# Mutations in a nanobody designed against GBF1

The starting design is a 119-residue nanobody that sits against a mostly helical face of Golgi-specific brefeldin A-resistance guanine nucleotide exchange factor 1 (GBF1), using its three CDR loops and part of its framework. All structures and outcomes here are computed predictions, and real binding may differ.

Target sequence: MVDKSIYIIQGEINIVVGAIKRNARWSTHTPLDEERDPLLHSFSHLKEVLNNITELSEIEPNVFLRPFLEVIRSEDTTGPITGLALTSVNKFLSYALIATPDAE

Starting design: QVQLQESGGGLVQAGGSLRLSCAASERVDGYILRGWYRQAPGKEREFVATILSPRIIQYADSVKGRFTISRDNAKNTVYLQMNSLKPEDTAVYYCAAIYWNDEPIDFYWGQGTQVTVSS

Numbering is sequential along each chain, with no antibody scheme. In CDR1, Tyr31 rests on target Arg73 and Leu33 on target Leu86. In CDR2, Thr50 and Gln58 hydrogen-bond to target Asn90, as does framework Tyr37. CDR3 lays Trp100, Ile105 and Phe107 across a patch that includes target Leu65, Leu69 and Ile72, while framework Trp109 covers target Leu93, Thr100 and Pro101.

1. What does Trp100Ile do in CDR3? It is predicted to be neutral, so the start remains the running best. Tryptophan lies against target Leu69, Ile72 and Arg73, and isoleucine keeps all but Ile72. A smaller hydrophobic side chain seems sufficient here.

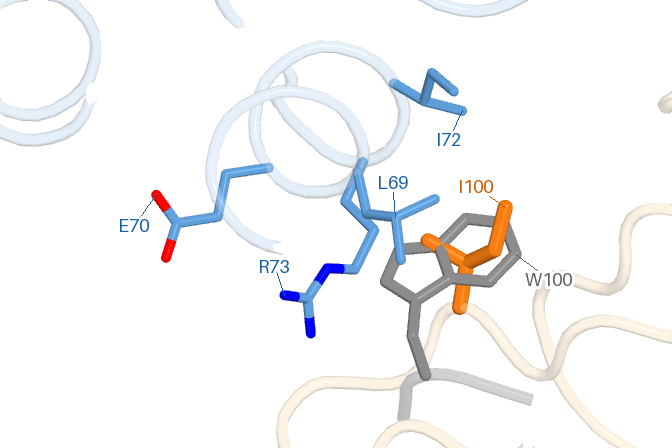
Trp100Ile, with the old side chain in gray, the new one in orange, and target Leu69, Glu70, Ile72 and Arg73 in blue. In every panel, a dashed line is a polar contact in that particular model; the description keeps to bonds found in a majority of the models.

2. How does Tyr31Pro in CDR1 compare with the start? It scores about the same and is not kept. Proline still touches target Arg73, while binder Ile105 gains contact with target Leu65 and binder Phe107 with target Pro61. This design appears to manage without an aromatic ring at position 31.

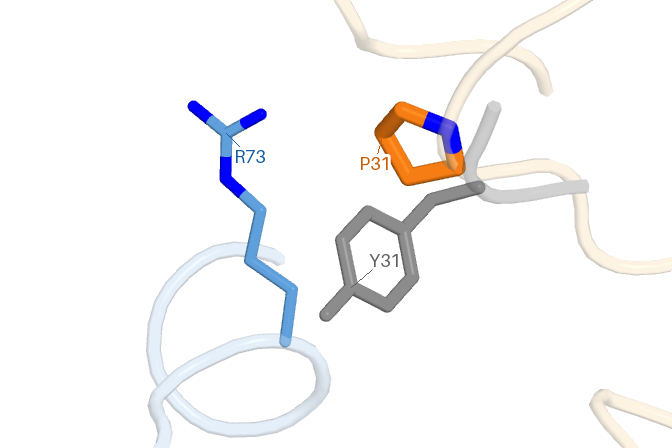
Tyr31Pro beside target Arg73.

3. What follows from Ile105Val in CDR3? Computed binding hardly moves, and the start stays. Valine, one carbon smaller, gives up target Arg66 but still meets Asn62 and Leu69, and its backbone hydrogen-bonds to Asn62. The loss and gain may cancel.

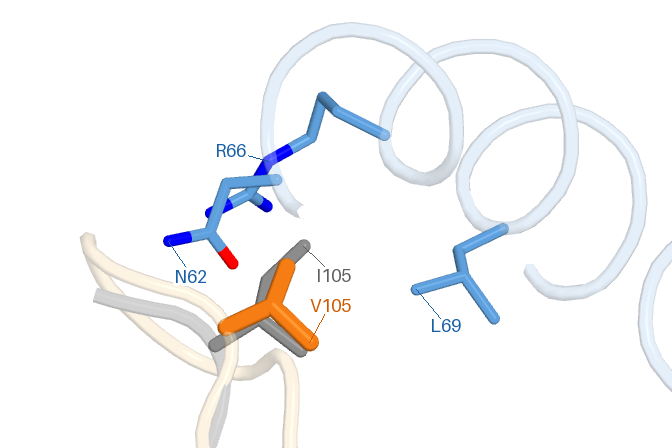
Ile105Val with target Asn62, Arg66 and Leu69.

4. How does Thr50Trp in CDR2 fare? It is predicted to bind worse and is dropped. Like threonine, tryptophan hydrogen-bonds to target Asn90, and it adds packing against Leu86, Asn90 and Leu93. Those contacts do not explain the decline, though the large ring may crowd a site suited to a small residue.

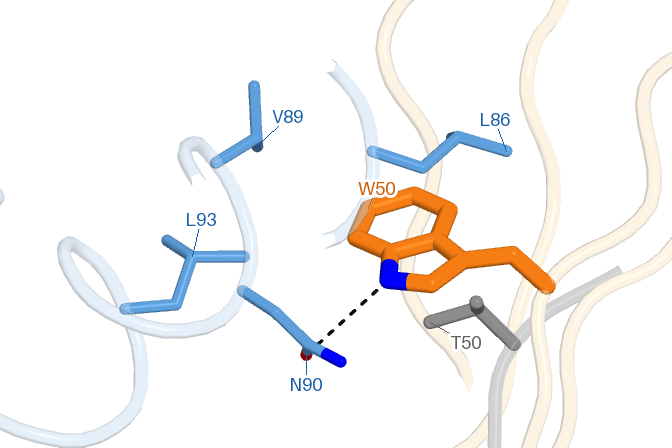
Thr50Trp with target Leu86, Val89, Asn90 and Leu93.

5. What happens when Trp100Glu puts a charge in CDR3? The design scores level with the start, which is retained. A salt bridge to target Arg73 replaces the ring's packing. Binder Ile32 and Leu52 pick up target Leu69 and Leu86 respectively, while binder Tyr31 leaves Arg73. Position 100 apparently accepts either chemistry, perhaps because it faces both nonpolar and charged residues.

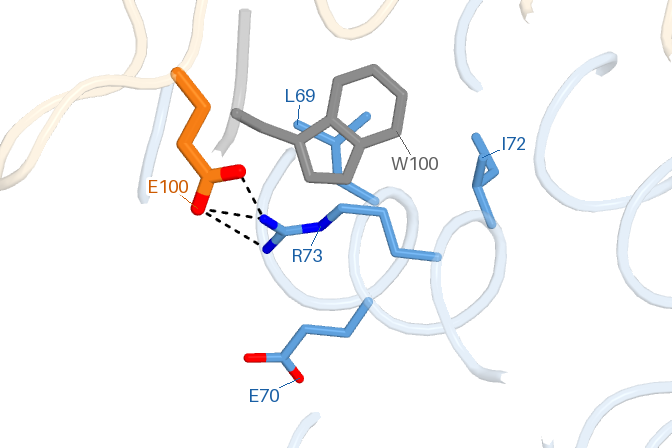
Trp100Glu with target Leu69, Glu70, Ile72 and Arg73.

6. What comes of pairing Thr50Leu in CDR2 with Glu103Asp in CDR3? The pair is expected to reduce affinity and is set aside. Leucine touches target Leu86 and Asn90 but cannot make threonine's hydrogen bond. Aspartate forms a salt bridge with target Arg66, where glutamate only packed, and binder Trp109 gains a hydrogen bond to the backbone of target Ala99. Extra bulk at position 50 would fit the Thr50Trp result, but neither mutation is tested alone.

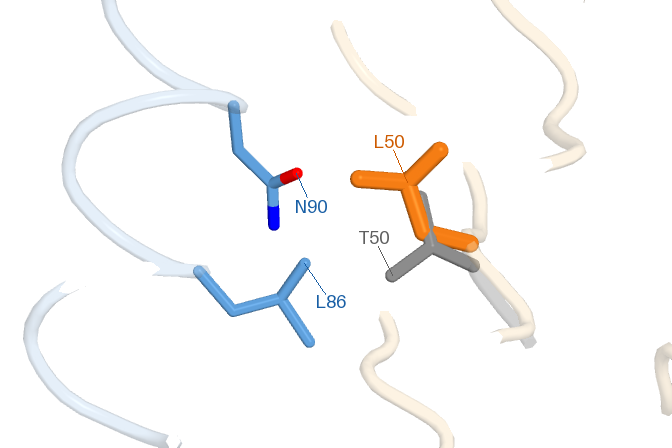
Thr50Leu with target Leu86 and Asn90.

7. Where does Phe107Trp in CDR3 rank? It is predicted to be neutral, leaving the start in place. The larger ring keeps target Ile98 and trades target Leu65 for Pro61, while binder Ile105 takes up Leu65. The packing seems merely redistributed.

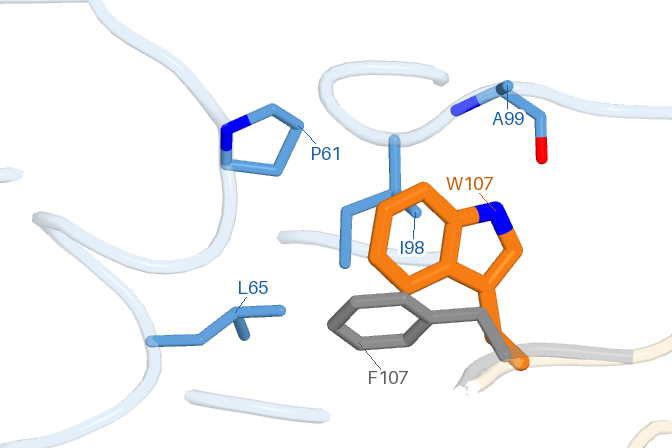
Phe107Trp with target Pro61, Leu65, Ile98 and Ala99.

8. And Phe107Leu, at the same position? Computed binding goes up, and this design becomes the running best. Leucine holds on to target Ile98 and reaches Leu93 in place of Leu65. Binder Thr50 and Leu52 gain target Leu86, binder Trp100 swaps target Ile72 for Arg66, and binder Ile105 loses its packing against target Asn62. A compact, branched side chain may fit this hydrophobic spot better than either aromatic ring.

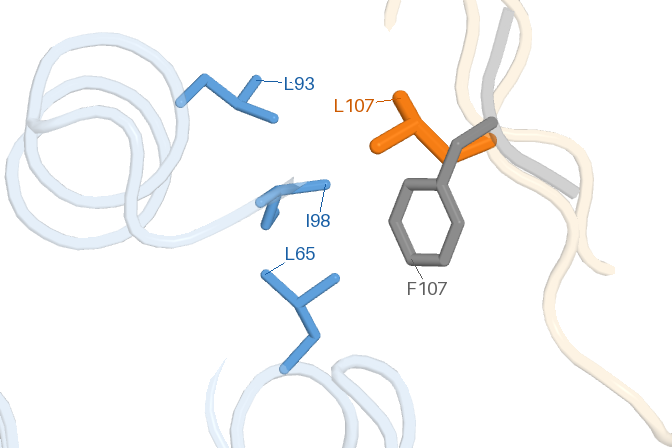
Phe107Leu with target Leu65, Leu93 and Ile98.

9. With Leu107 carried forward, what does Leu52Arg do in CDR2? It scores alongside the running best and is not adopted. Leucine touches target Ile72 and Leu86, whereas arginine keeps only Ile72, and binder Thr50 also loses Leu86. Arginine's aliphatic stem may partly stand in for leucine.

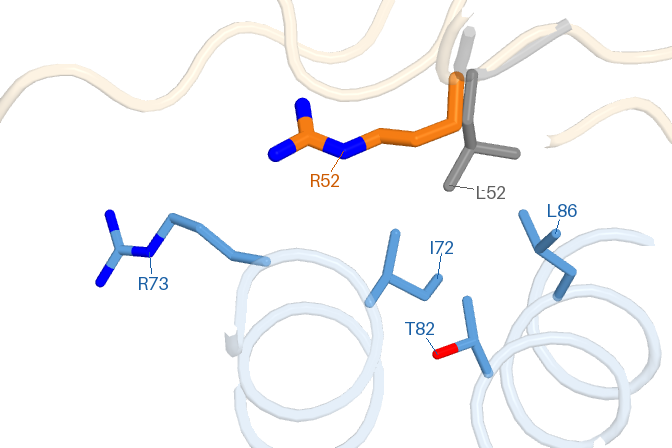
Leu52Arg with target Ile72, Arg73, Thr82 and Leu86.

10. What is the effect of Ile98Leu in the binder's CDR3? It is predicted to be deleterious, so isoleucine stays. In this background both isomers contact target Leu69. Elsewhere, CDR3 contacts shift and binder Thr50 and Leu52 lose target Leu86, suggesting that moving the side chain's branch point disturbs neighbouring packing.

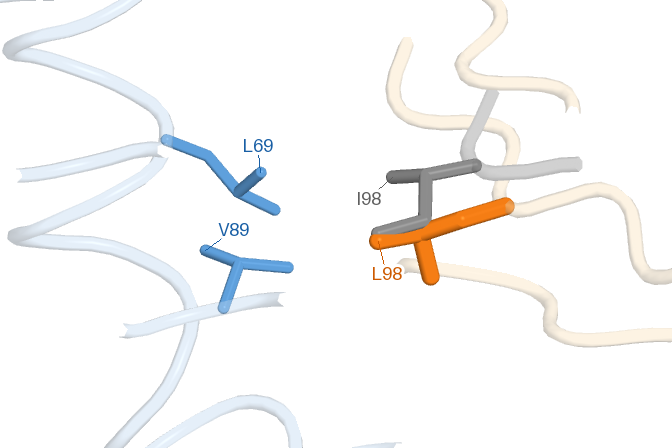
Binder Ile98Leu with target Leu69 and Val89.

11. How do Gln58Thr in CDR2 and Ile105Leu in CDR3 perform together? The design scores far below the running best and is discarded. Glutamine hydrogen-bonds to target Thr87, Asn90 and the Gly83 backbone, while the shorter threonine only grazes Leu86. Binder Leu105 touches target Asn62 and Leu69 but loses Arg66 and the backbone bond to Asn62. The vanished glutamine network is the likelier cause, though the two effects cannot be separated.

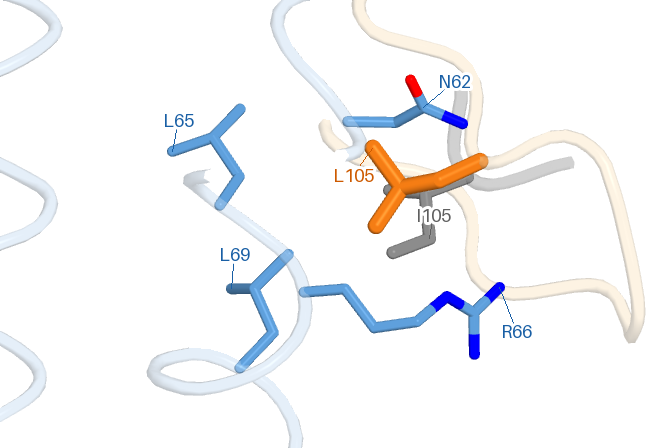
Ile105Leu with target Asn62, Leu65, Arg66 and Leu69.

12. What does Leu33Asp do in CDR1? Computed binding goes down, and leucine is retained. Leucine nestles against target Leu86, whereas aspartate makes only glancing contact with Leu86 and Val89. A carboxylate probably pays for shedding water beside these nonpolar residues, with no charged partner to compensate.

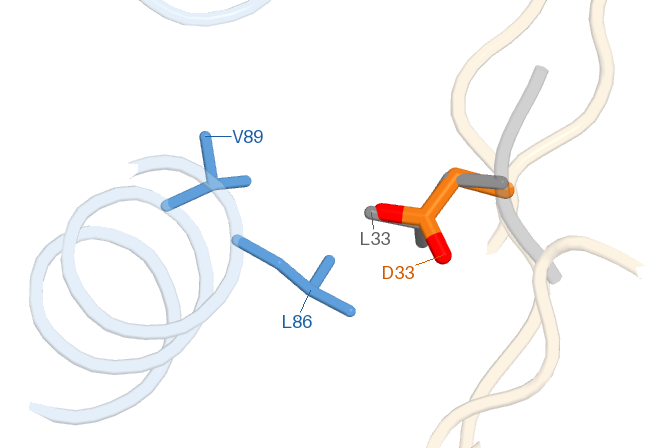
Leu33Asp with target Leu86 and Val89.

13. How does the neighbouring Arg34Met fare? Predicted affinity is essentially unchanged, as is the running best. Neither side chain makes lasting contact with the target, which probably explains why removing the charge matters little.

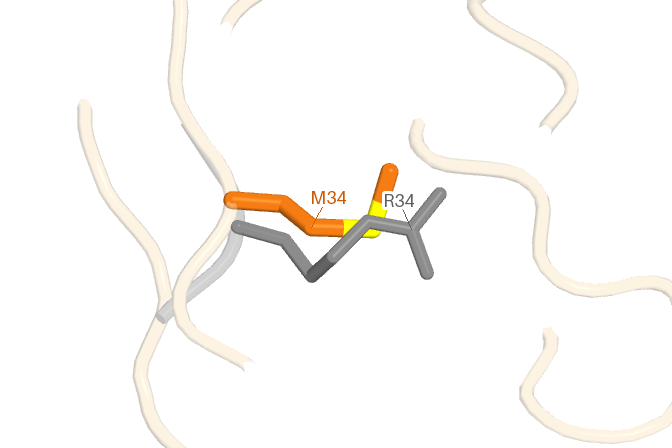
Arg34Met, with no target residue near enough to show.

14. What results from Glu103Gln with Pro104Ser in CDR3? The pair is expected to enhance affinity, and both join the running best. Glutamine gives up the salt bridge that glutamate makes to target Arg66 in this background, and serine brushes Arg66 where proline brushed target Asn62. Nearby, the backbone of binder Asn101 gains a hydrogen bond to Arg66, and binder Asp102 forms a salt bridge with target Arg73. The loop may settle more favorably despite some lost packing, but neither mutation can be credited alone.

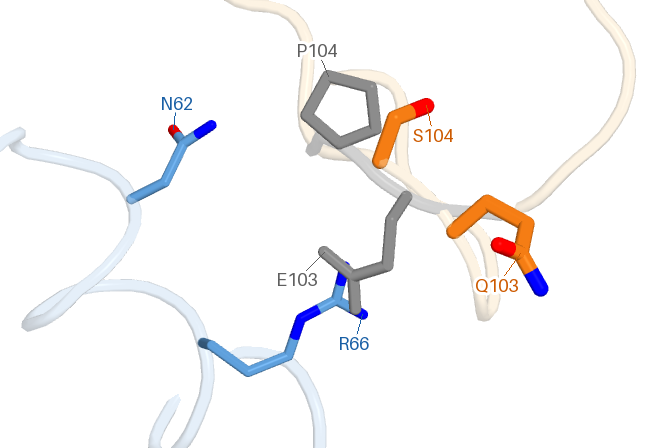
Glu103Gln and Pro104Ser with target Asn62 and Arg66.

15. What about Ile56Thr in CDR2 combined with Ile105Val in CDR3? The combination is predicted to be neutral and is not carried forward. Either residue at binder position 56 only skims target Leu86. Valine keeps target Asn62, Arg66 and Leu69 but loses Leu65 and the backbone bond to Asn62. As before, position 105 seems to tolerate this smaller branched residue.

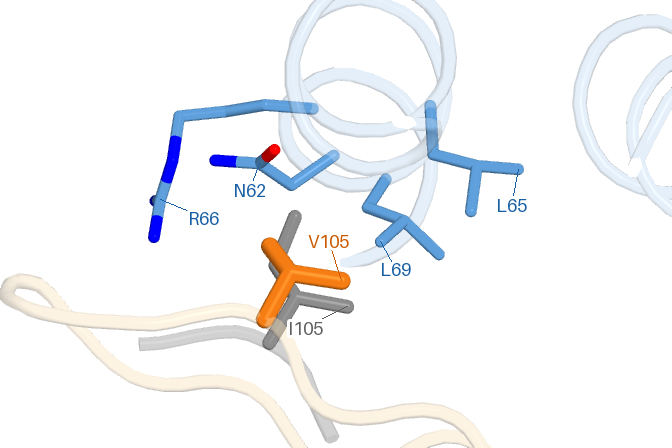
Ile105Val with target Asn62, Leu65, Arg66 and Leu69.

16. How does Leu52Phe in CDR2 compare? It is predicted to bind better and becomes the running best. Leucine here touches only target Ile72, while phenylalanine spans Ile72 and Arg73. Binder Ile56 gains target Thr82 and binder Gln58 bonds to the backbone of target Thr87, although binder Trp100 leaves Ile72. A flat, uncharged ring may suit the surface beside Arg73 better than leucine or a like-charged arginine.

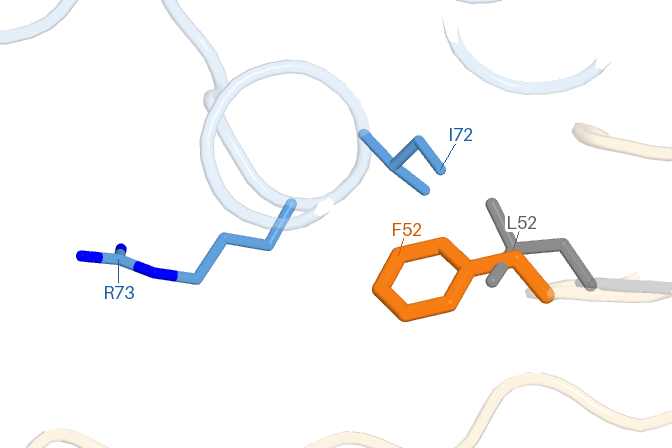
Leu52Phe with target Ile72 and Arg73.

17. What happens with Tyr31Phe in CDR1? Computed binding goes down sharply, and tyrosine stays. Tyrosine leans on target Arg73, but phenylalanine finds no stable contact. Binder Phe52 also loses Arg73, and the backbones of binder Asn101 and Ser104 lose their bonds to target Arg66. The hydroxyl may help organize this particular arrangement. It is not a general requirement, since proline is neutral in the starting design.

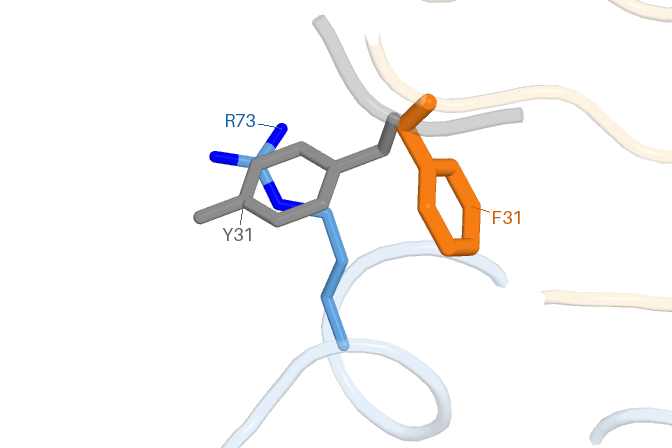
Tyr31Phe beside target Arg73.

The overall best is design 16, which carries Leu52Phe, Glu103Gln, Pro104Ser and Phe107Leu. It is predicted to bind far better than the start, and its interface is modelled with confidence.

Final design: QVQLQESGGGLVQAGGSLRLSCAASERVDGYILRGWYRQAPGKEREFVATIFSPRIIQYADSVKGRFTISRDNAKNTVYLQMNSLKPEDTAVYYCAAIYWNDQSIDLYWGQGTQVTVSS

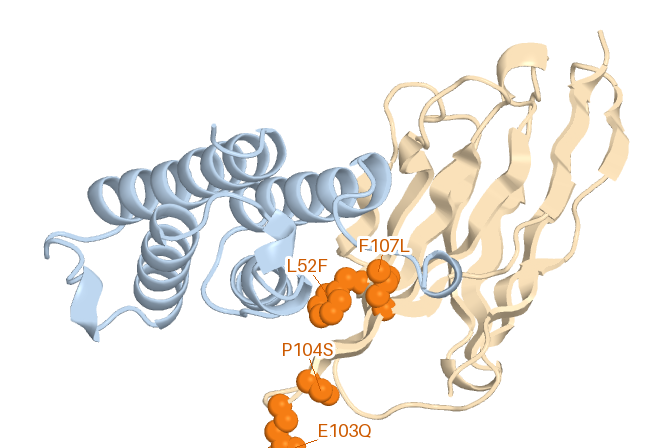
The final complex, with the target in pale blue, the binder in pale orange and the side chains that differ from the start as orange spheres.

Against this target, the predictions favor fitted hydrophobic packing around a polar center. Binder Leu33 covers target Leu86, binder Ile98 and Ile105 meet target Leu69, and binder Leu107 and Trp109 meet target Leu93. At the center, target Asn90 is served by the binder's Tyr37, a small Thr50 and a long, hydrogen-bonding Gln58. Near target Arg73, the predictions favor Phe52 together with Tyr31, and in CDR3 they favor the Gln103 and Ser104 pair, with the loop's backbone bonded to target Arg66. Binder positions 34 and 100 tolerate the replacements tried, and 105 accepts valine.

The predictions argue against bulk at binder position 50, a negative charge at 33, leucine at 98, phenylalanine at 31 in the final setting and, less certainly, a shorter side chain at 58.